Side-chain substitutions in a minibinder directed at bacterial phosphohistidine phosphatase

The target was a bacterial phosphohistidine phosphatase.

Target sequence: MNKFLYFLRHATAEVIRPNHLDIDRCLIEKGRLQARRVADFMQRQNLNMQQVFTCPYPRAVQTAAIVCKNAGFAAATEQPWLALETPVAQAIAQLQLLWPTLPEHTLLVGHEPDFSLLISRLLGTDMPVINIRKASLSCISISEDLAQAELQWSVPARFM

Starting binder sequence: SGRVRVIIVVERATEEILDLAEKLVEEILREARKRPEVKEVWIYIIGRKEKGKKRIFIAPYIL

Predicted starting complex, target first:
Amino acid sequence: MNKFLYFLRHATAEVIRPNHLDIDRCLIEKGRLQARRVADFMQRQNLNMQQVFTCPYPRAVQTAAIVCKNAGFAAATEQPWLALETPVAQAIAQLQLLWPTLPEHTLLVGHEPDFSLLISRLLGTDMPVINIRKASLSCISISEDLAQAELQWSVPARFM
Amino acid sequence: SGRVRVIIVVERATEEILDLAEKLVEEILREARKRPEVKEVWIYIIGRKEKGKKRIFIAPYIL
Repeated sequence: MNKFLYFLRHATAEVIRPNHLDIDRCLIEKGRLQARRVADFMQRQNLNMQQVFTCPYPRAVQTAAIVCKNAGFAAATEQPWLALETPVAQAIAQLQLLWPTLPEHTLLVGHEPDFSLLISRLLGTDMPVINIRKASLSCISISEDLAQAELQWSVPARFM
Repeated sequence: SGRVRVIIVVERATEEILDLAEKLVEEILREARKRPEVKEVWIYIIGRKEKGKKRIFIAPYIL
């Protein structure tokens, strides 16, 4: 039986400024509204995430928290391998380790360009093939043996 | 099966084109909701001459 991975790019955060660390950027009001829109879309589409993982950075955690609360999912679990600039090979290895215990529907909250690269690798290429906007949600079906993956859809927030 | 597919082909998915596409999608969904036999609408936006990663957006809507 196939399992589904859902990739949510964190919503709009503060602009990077001199003398501020990128990791500390938090969502702004636009981003919080985007995350609520994502949750509403998921409910309308009858998407029920049985597991939610998030990058530990504040902007990802905040995106995941709003989505889980408003869509009625259990709270997200932080996963360090979802942090920005994690090598794709490491993310794949972590997915392989988790795979036997993952439920049918798992949401991952993270970053670009990491998600584009990870999705392309899962689909069998080393080149990015899709553009993922902030608060964009993408769905990949993956065979039980991890040998085959198929892009089901990818929706930017403006079309939710 | 009750699924309608709508394909929107654009030269390039600029912000201006995406603004127009958003309005078109709203109209498509409004009309589709008038037809009880339509259960899902899948909207594909394909850029014919996209550079890089902006080739396709696929939006499934369950009505």

All structures and effects on binding described here were predicted by computation, and none was measured in a laboratory.

1. When binder glutamate 15 was changed to leucine, predicted affinity for the target decreased. In the parent sequence, Glu15 on the first helix formed salt bridges with target Arg133 and Arg158. The mutant could not be placed reliably on the target, plausibly because leucine offered no charge to either arginine. The parent sequence was retained.

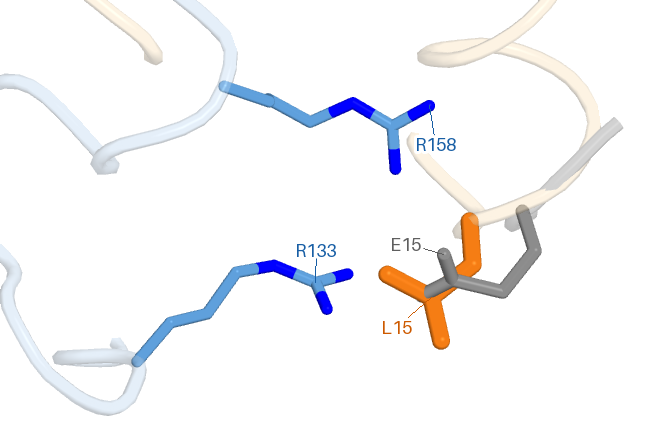
Glutamate 15 to leucine, overlaid on the parent pose beside target Arg133 and Arg158, with the old side chain gray, the new one orange and target residues blue. Only one of the repeated predictions is pictured each time, with dashes for its possible hydrogen bonds; the text goes by what most predictions agree on, which may be fewer bonds.

2. Changing lysine 53 to glutamine and tyrosine 61 to serine, both on the third strand, was predicted to leave the binder less able to bind. Lys53 had only grazed target Pro128, whereas Tyr61 had hydrogen-bonded to the backbone of target Phe159. Serine may have been too short to make that bond, although no dependable complex emerged to show this. Neither substitution was kept.

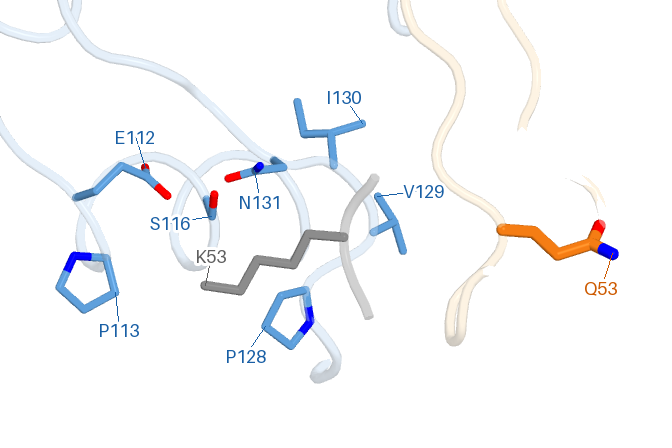
Lysine 53 to glutamine, overlaid on the parent pose near target Pro128, Val129 and Asn131.

3. The next mutant changed leucine 18 to glutamate and isoleucine 62 to lysine. The pair helped predicted binding. Helical Leu18 had rested against target Arg158, while Glu18 formed salt bridges with both Arg133 and Arg158, and binder Glu15 lost its bridge to Arg133. On the third strand, Lys62 preserved the contacts with target Gln45 and added a hydrogen bond to its backbone. Either set of polar contacts could have supplied the gain, and this mutant became the parent sequence.

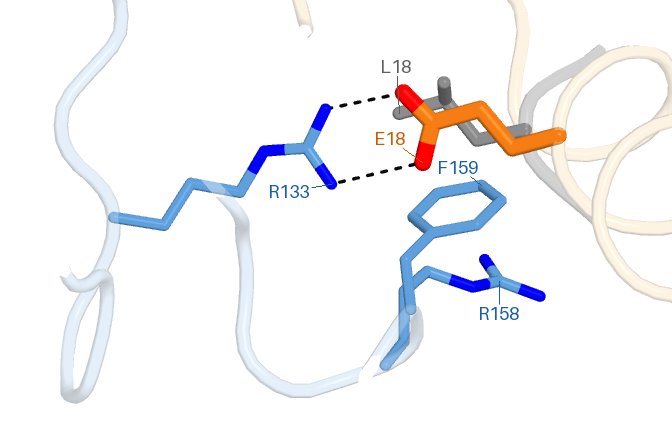
Leucine 18 to glutamate, with target Arg133, Arg158 and Phe159.

4. With tryptophan 42 changed to arginine and lysine 62 to asparagine, computed affinity fell sharply. Trp42, on the second strand, had lain against target Trp153, and Lys62 had engaged target Gln45. The mutant had no well-defined binding mode and was discarded. Replacing an aromatic partner of Trp153 with a charged one was a likely cost, though the shorter residue 62 may also have mattered.

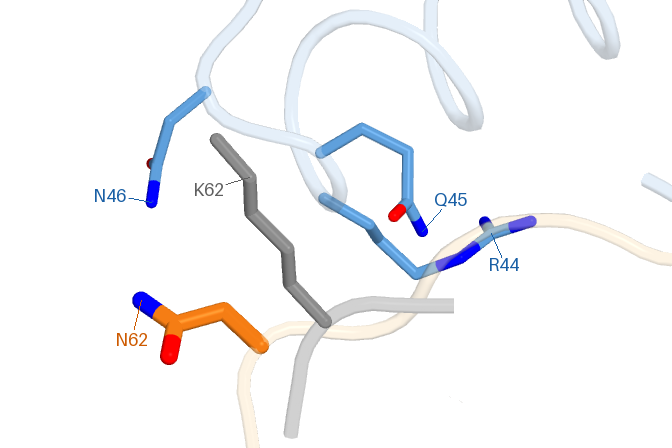
Lysine 62 to asparagine, superimposed on the parent pose with target Arg44, Gln45 and Asn46.

5. Changing glutamate 22 to aspartate, valine 25 to isoleucine and alanine 59 to isoleucine was expected to leave the binder far less able to bind. On the helix, Glu22 had paired with target Arg158 and Val25 had touched target Phe159; on the third strand, Ala59 had met target Val155. The mutant's placement was uncertain, but a shortened acid and extra bulk at two possibly snug sites could each have spoiled the fit. The parent sequence stood.

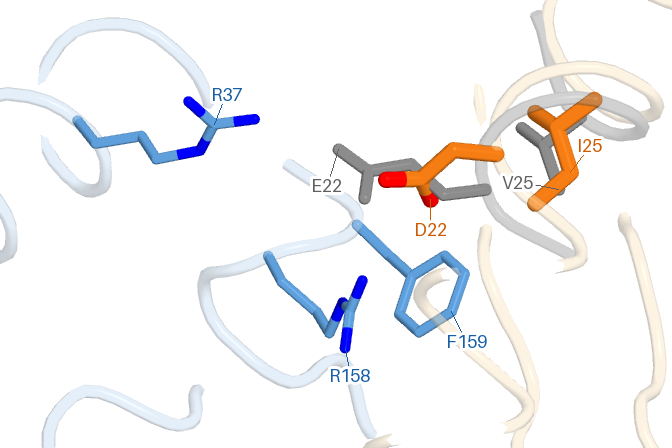
Glutamate 22 to aspartate and valine 25 to isoleucine, overlaid on the parent pose with target Arg37, Arg158 and Phe159.

6. Another mutant changed glutamate 18 to lysine and glutamate 22 to aspartate. It greatly hurt modelled binding and was set aside. Both helical glutamates had formed salt bridges with target Arg158, and Glu18 also with Arg133. No convincing complex was obtained. Lysine would presumably have repelled these arginines, while aspartate retained the charge at position 22 with less reach.

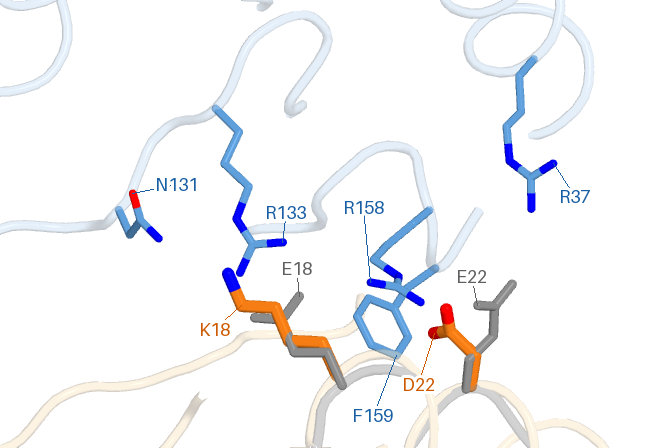
Glutamate 18 to lysine and glutamate 22 to aspartate, overlaid on the parent pose near target Arg133 and Arg158.

7. When glutamate 18 was changed to leucine, lysine 54 to proline and arginine 55 to glutamate, predicted affinity increased. On the third strand, Arg55 had held a positive charge near target Arg133; Glu55 instead formed a salt bridge with it, and both touched and hydrogen-bonded to target Asn131. Leu18 traded salt bridges for packing against target Arg158 and Phe159, binder Glu15 regained its bridge to Arg133, and Pro54 made no lasting contact. The charge reversal offered a reasonable explanation, but was not tested alone. All three substitutions were carried forward.

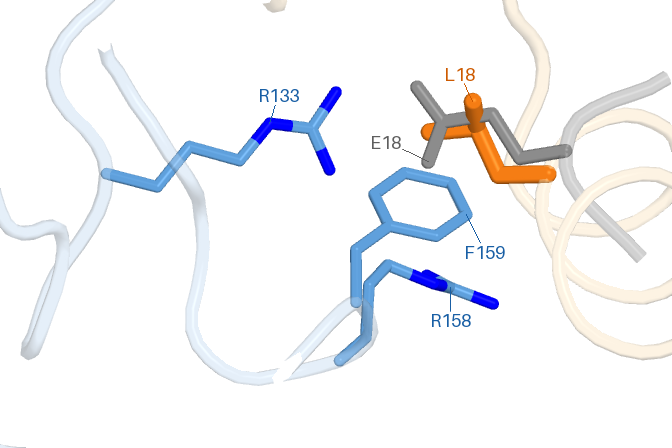
Glutamate 18 to leucine, with target Arg133, Arg158 and Phe159.

8. Changing isoleucine 7 to threonine was predicted to leave the binder about as able to bind as before. Neither side chain at this first-strand position made persistent contact with the target, which probably explained the tolerance. The parent sequence kept Ile7.

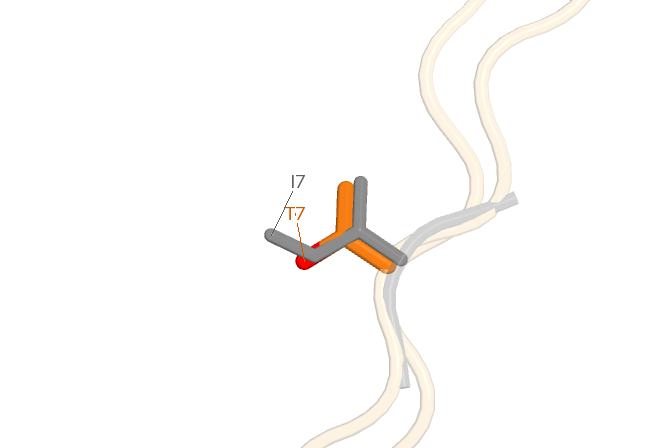
Isoleucine 7 to threonine, with no target residue near enough to draw.

9. The following mutant changed glutamate 22 to isoleucine, phenylalanine 57 to arginine and tyrosine 61 to proline. These severely hurt predicted binding and were not kept. Glu22 had bridged to target Arg158, Phe57 on the third strand had lain against target Arg133 and Pro156, and Tyr61 had bonded to the backbone of target Phe159. Without a trustworthy pose, the causes could only be inferred: a lost salt bridge, a positive charge beside Arg133, or a strand distorted by proline.

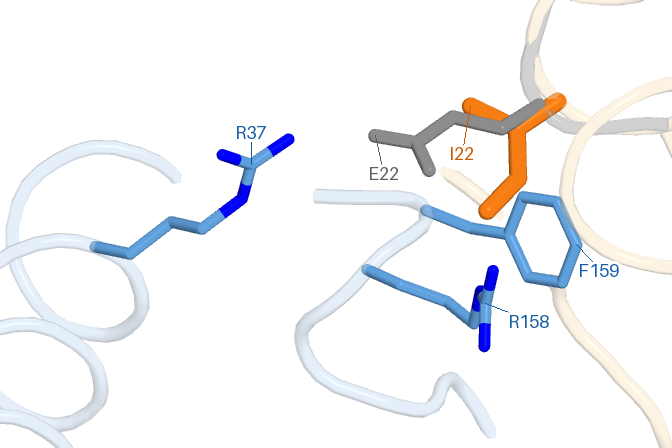
Glutamate 22 to isoleucine, superimposed on the parent pose with target Arg37, Arg158 and Phe159.

10. With proline 60 changed to methionine and lysine 62 to histidine, modelled affinity decreased greatly. Pro60, on the third strand, had contacted target Phe41 and Trp153. Met60 kept only Trp153 of these, although its backbone bonded to target Gln45 and binder Tyr61 now reached Phe41. His62 merely brushed Gln45, without the hydrogen bonds of Lys62. Binder Leu18 and Val25 also lost contact with target Phe159, suggesting that the disturbance extended to the helix. The parent sequence was unchanged.

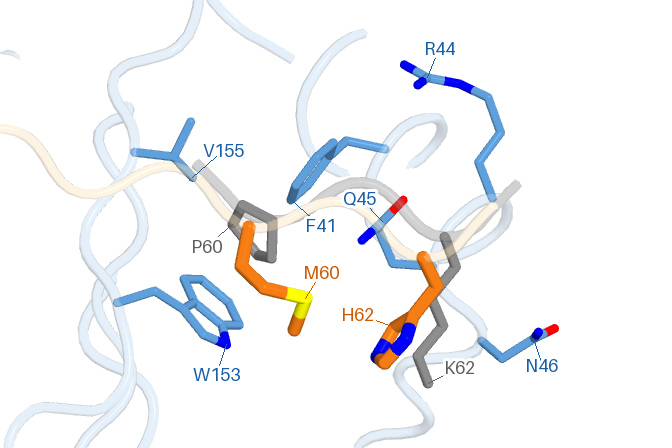
Proline 60 to methionine and lysine 62 to histidine, with target Phe41, Gln45 and Trp153.

11. Changing lysine 62 to leucine was expected to leave the binder better able to bind. Leu62 gave up the hydrogen bond to the backbone of target Gln45, but kept the bond from its own backbone and extended its packing from Gln45 to Asn46. A branched nonpolar side chain apparently fitted this surface well enough to outweigh the lost bond. Leu62 entered the parent sequence.

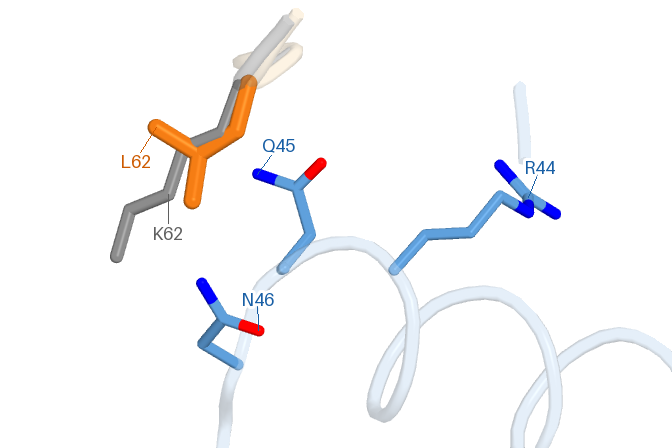
Lysine 62 to leucine, with target Arg44, Gln45 and Asn46.

12. A further mutant changed glutamate 15 to arginine and proline 60 to aspartate. It hurt computed binding considerably and was dropped. Glu15 had paired with target Arg133 and Arg158, while Pro60 had sat against target Phe41 and Trp153. The mutant could not be positioned with confidence. Both changes seemed chemically unfavorable, one bringing like charges together and the other putting a carboxylate against aromatic rings.

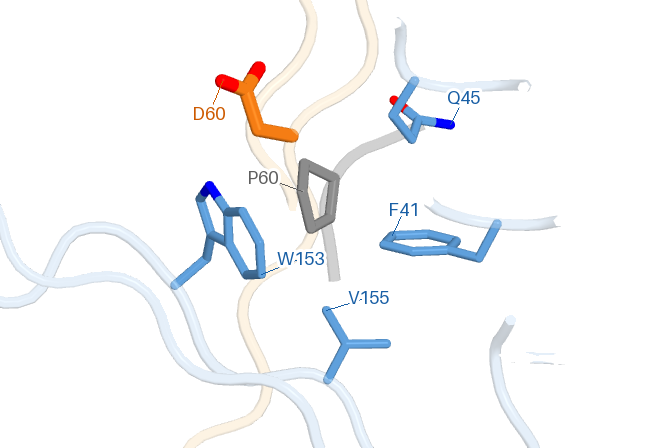
Proline 60 to aspartate, with target Phe41, Gln45, Trp153 and Val155.

13. When leucine 18 was changed to valine and leucine 62 to lysine, predicted affinity dropped steeply. Val18 still touched target Arg158 but no longer Phe159, which also lost contact with binder Ala21 and Val25. Lys62 recovered its extra hydrogen bond to target Gln45 but left Asn46, and binder Pro60 lost its backbone bond to Gln45. Since the change at position 62 had made a smaller difference alone, the shorter valine probably added to the loss. Both leucines were retained.

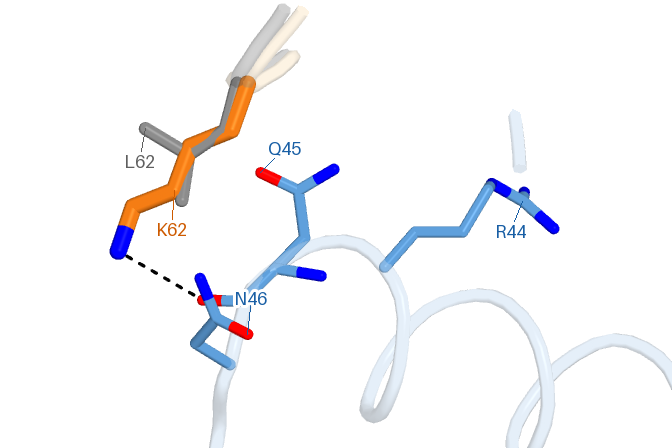
Leucine 62 to lysine, with target Arg44, Gln45 and Asn46.

14. Changing lysine 49 to alanine was predicted to leave the binder's ability to bind essentially unaltered. This second-strand position had no stable target contact before or after, so the long, charged side chain appeared dispensable. The substitution was not adopted.

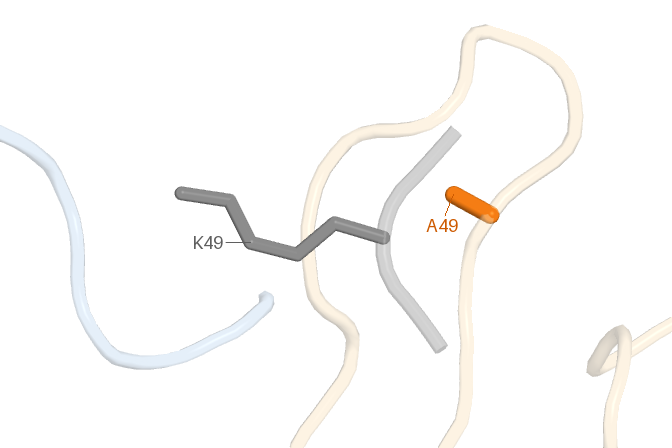
Lysine 49 to alanine, with the parent binder overlaid on the mutant pose and no target residue near enough to draw.

15. The next mutant changed proline 54 to leucine, glutamate 55 to aspartate and leucine 62 to proline. The combination hurt modelled binding and was not retained. Position 54 still made no regular contact. Asp55 engaged target Asn131 and Arg133, whereas Glu55 had only skimmed Asn131 in this parent's model. The loss therefore more plausibly arose from Pro62, which lacks an amide hydrogen and had neither the backbone bond to target Gln45 nor the contact with Asn46.

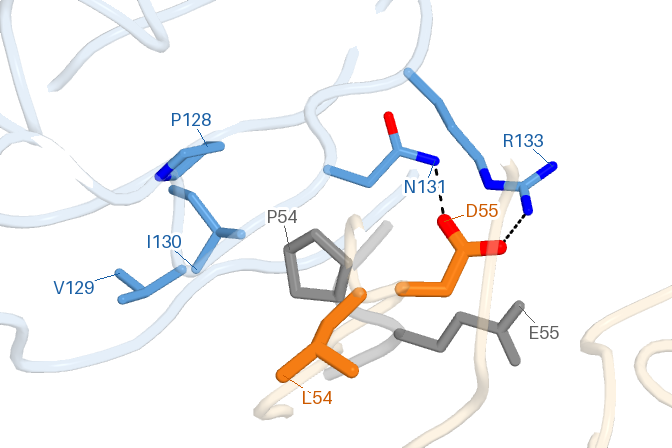
Glutamate 55 to aspartate and proline 54 to leucine, with target Val129, Asn131 and Arg133.

16. With alanine 13 changed to histidine and alanine 21 to leucine, computed affinity increased. Loop residue 13 barely reached target Arg133 in either form. Helical residue 21 contacted target Phe159 in both, but the larger leucine may have covered the ring more fully. Binder Phe57 also gained contact with Phe159, and binder Lys53 with target Asn131. The effects of the two substitutions were not separated, and both joined the parent sequence.

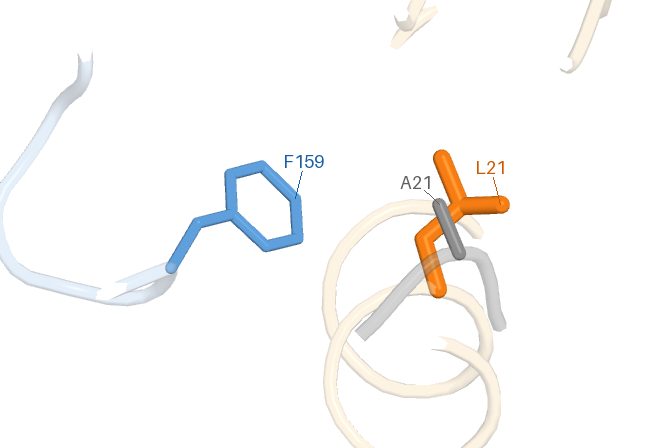
Alanine 21 to leucine, with target Phe159.

17. Changing glutamate 22 to leucine, tyrosine 61 to phenylalanine and leucine 62 to phenylalanine was expected to leave the binder much less able to bind. Leu22 still touched target Phe159 but lost the salt bridge and packing with Arg158. Phe61, lacking a hydroxyl, made no bond to the Phe159 backbone. Phe62 held target Gln45 but not Asn46, and binder Pro60 lost target Phe41. Added hydrophobicity seemingly could not replace specific polar contacts, and the parent sequence stood.

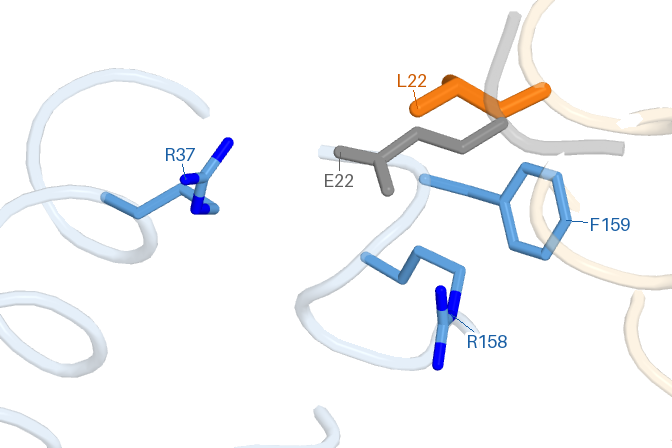
Glutamate 22 to leucine, with target Arg37, Arg158 and Phe159.

18. Another mutant changed glutamate 55 to aspartate and isoleucine 58 to methionine, both on the third strand. It hurt predicted binding and was discarded. Asp55 kept the salt bridge with target Arg133 and exchanged packing against Asn131 for a hydrogen bond. Met58 preserved the contact with target Trp153 and the backbone pairing with Ser154, and additionally reached Leu151. These contacts did not explain the decline.

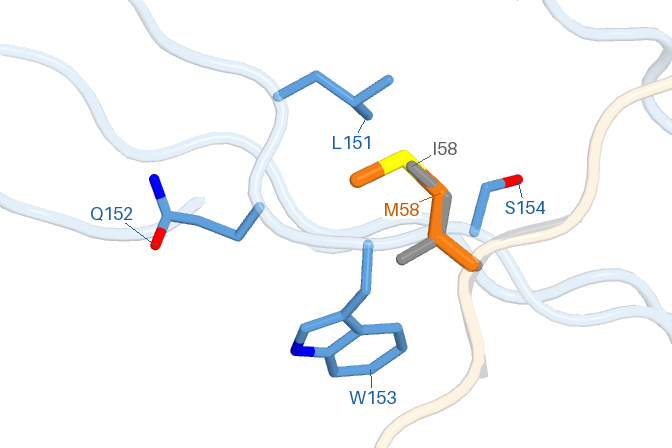
Isoleucine 58 to methionine, with target Leu151, Gln152, Trp153 and Ser154.

The best design overall was mutant 16, which was predicted to bind far better than the starting binder, with a confidently modelled interface. It differed from the start in carrying His13, Leu21, Pro54, Glu55 and Leu62.

Final binder sequence: SGRVRVIIVVERHTEEILDLLEKLVEEILREARKRPEVKEVWIYIIGRKEKGKPEIFIAPYLL

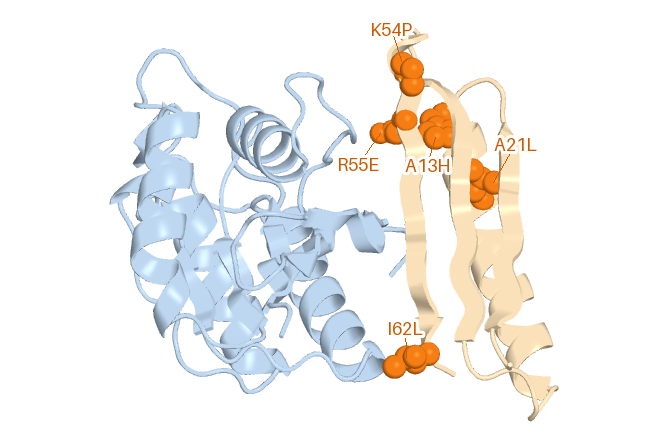
The final complex, with the target pale blue, the binder pale orange and side chains that differ from the start as orange spheres.

Taken together, the predictions favored a binder that offered acidic side chains to target Arg133 and Arg158, through Glu15, Asp19, Glu22 and Glu55, and surrounded target Phe159 with the nonpolar Leu18, Leu21, Val25, Ile45 and Phe57. Binder Trp42, Ile58 and Pro60 supplied a second hydrophobic surface against target Trp153, with the small Ala59 beside target Val155. The favored third strand also kept its hydrogen bonds: Ile58 paired with the backbone of target Ser154, Tyr61 bonded to that of Phe159, and the backbones of Pro60 and Leu62 bonded to target Gln45. At position 62, leucine was preferred to lysine in a direct comparison.

The predictions disfavored removing the acid at position 15. On the less direct evidence of combined substitutions, they also argued against positive charges facing the target arginines, a shorter or uncharged residue 22, valine at 18, charged residues against Trp153, loss of the Tyr61 hydrogen bond, and proline at 61 or 62.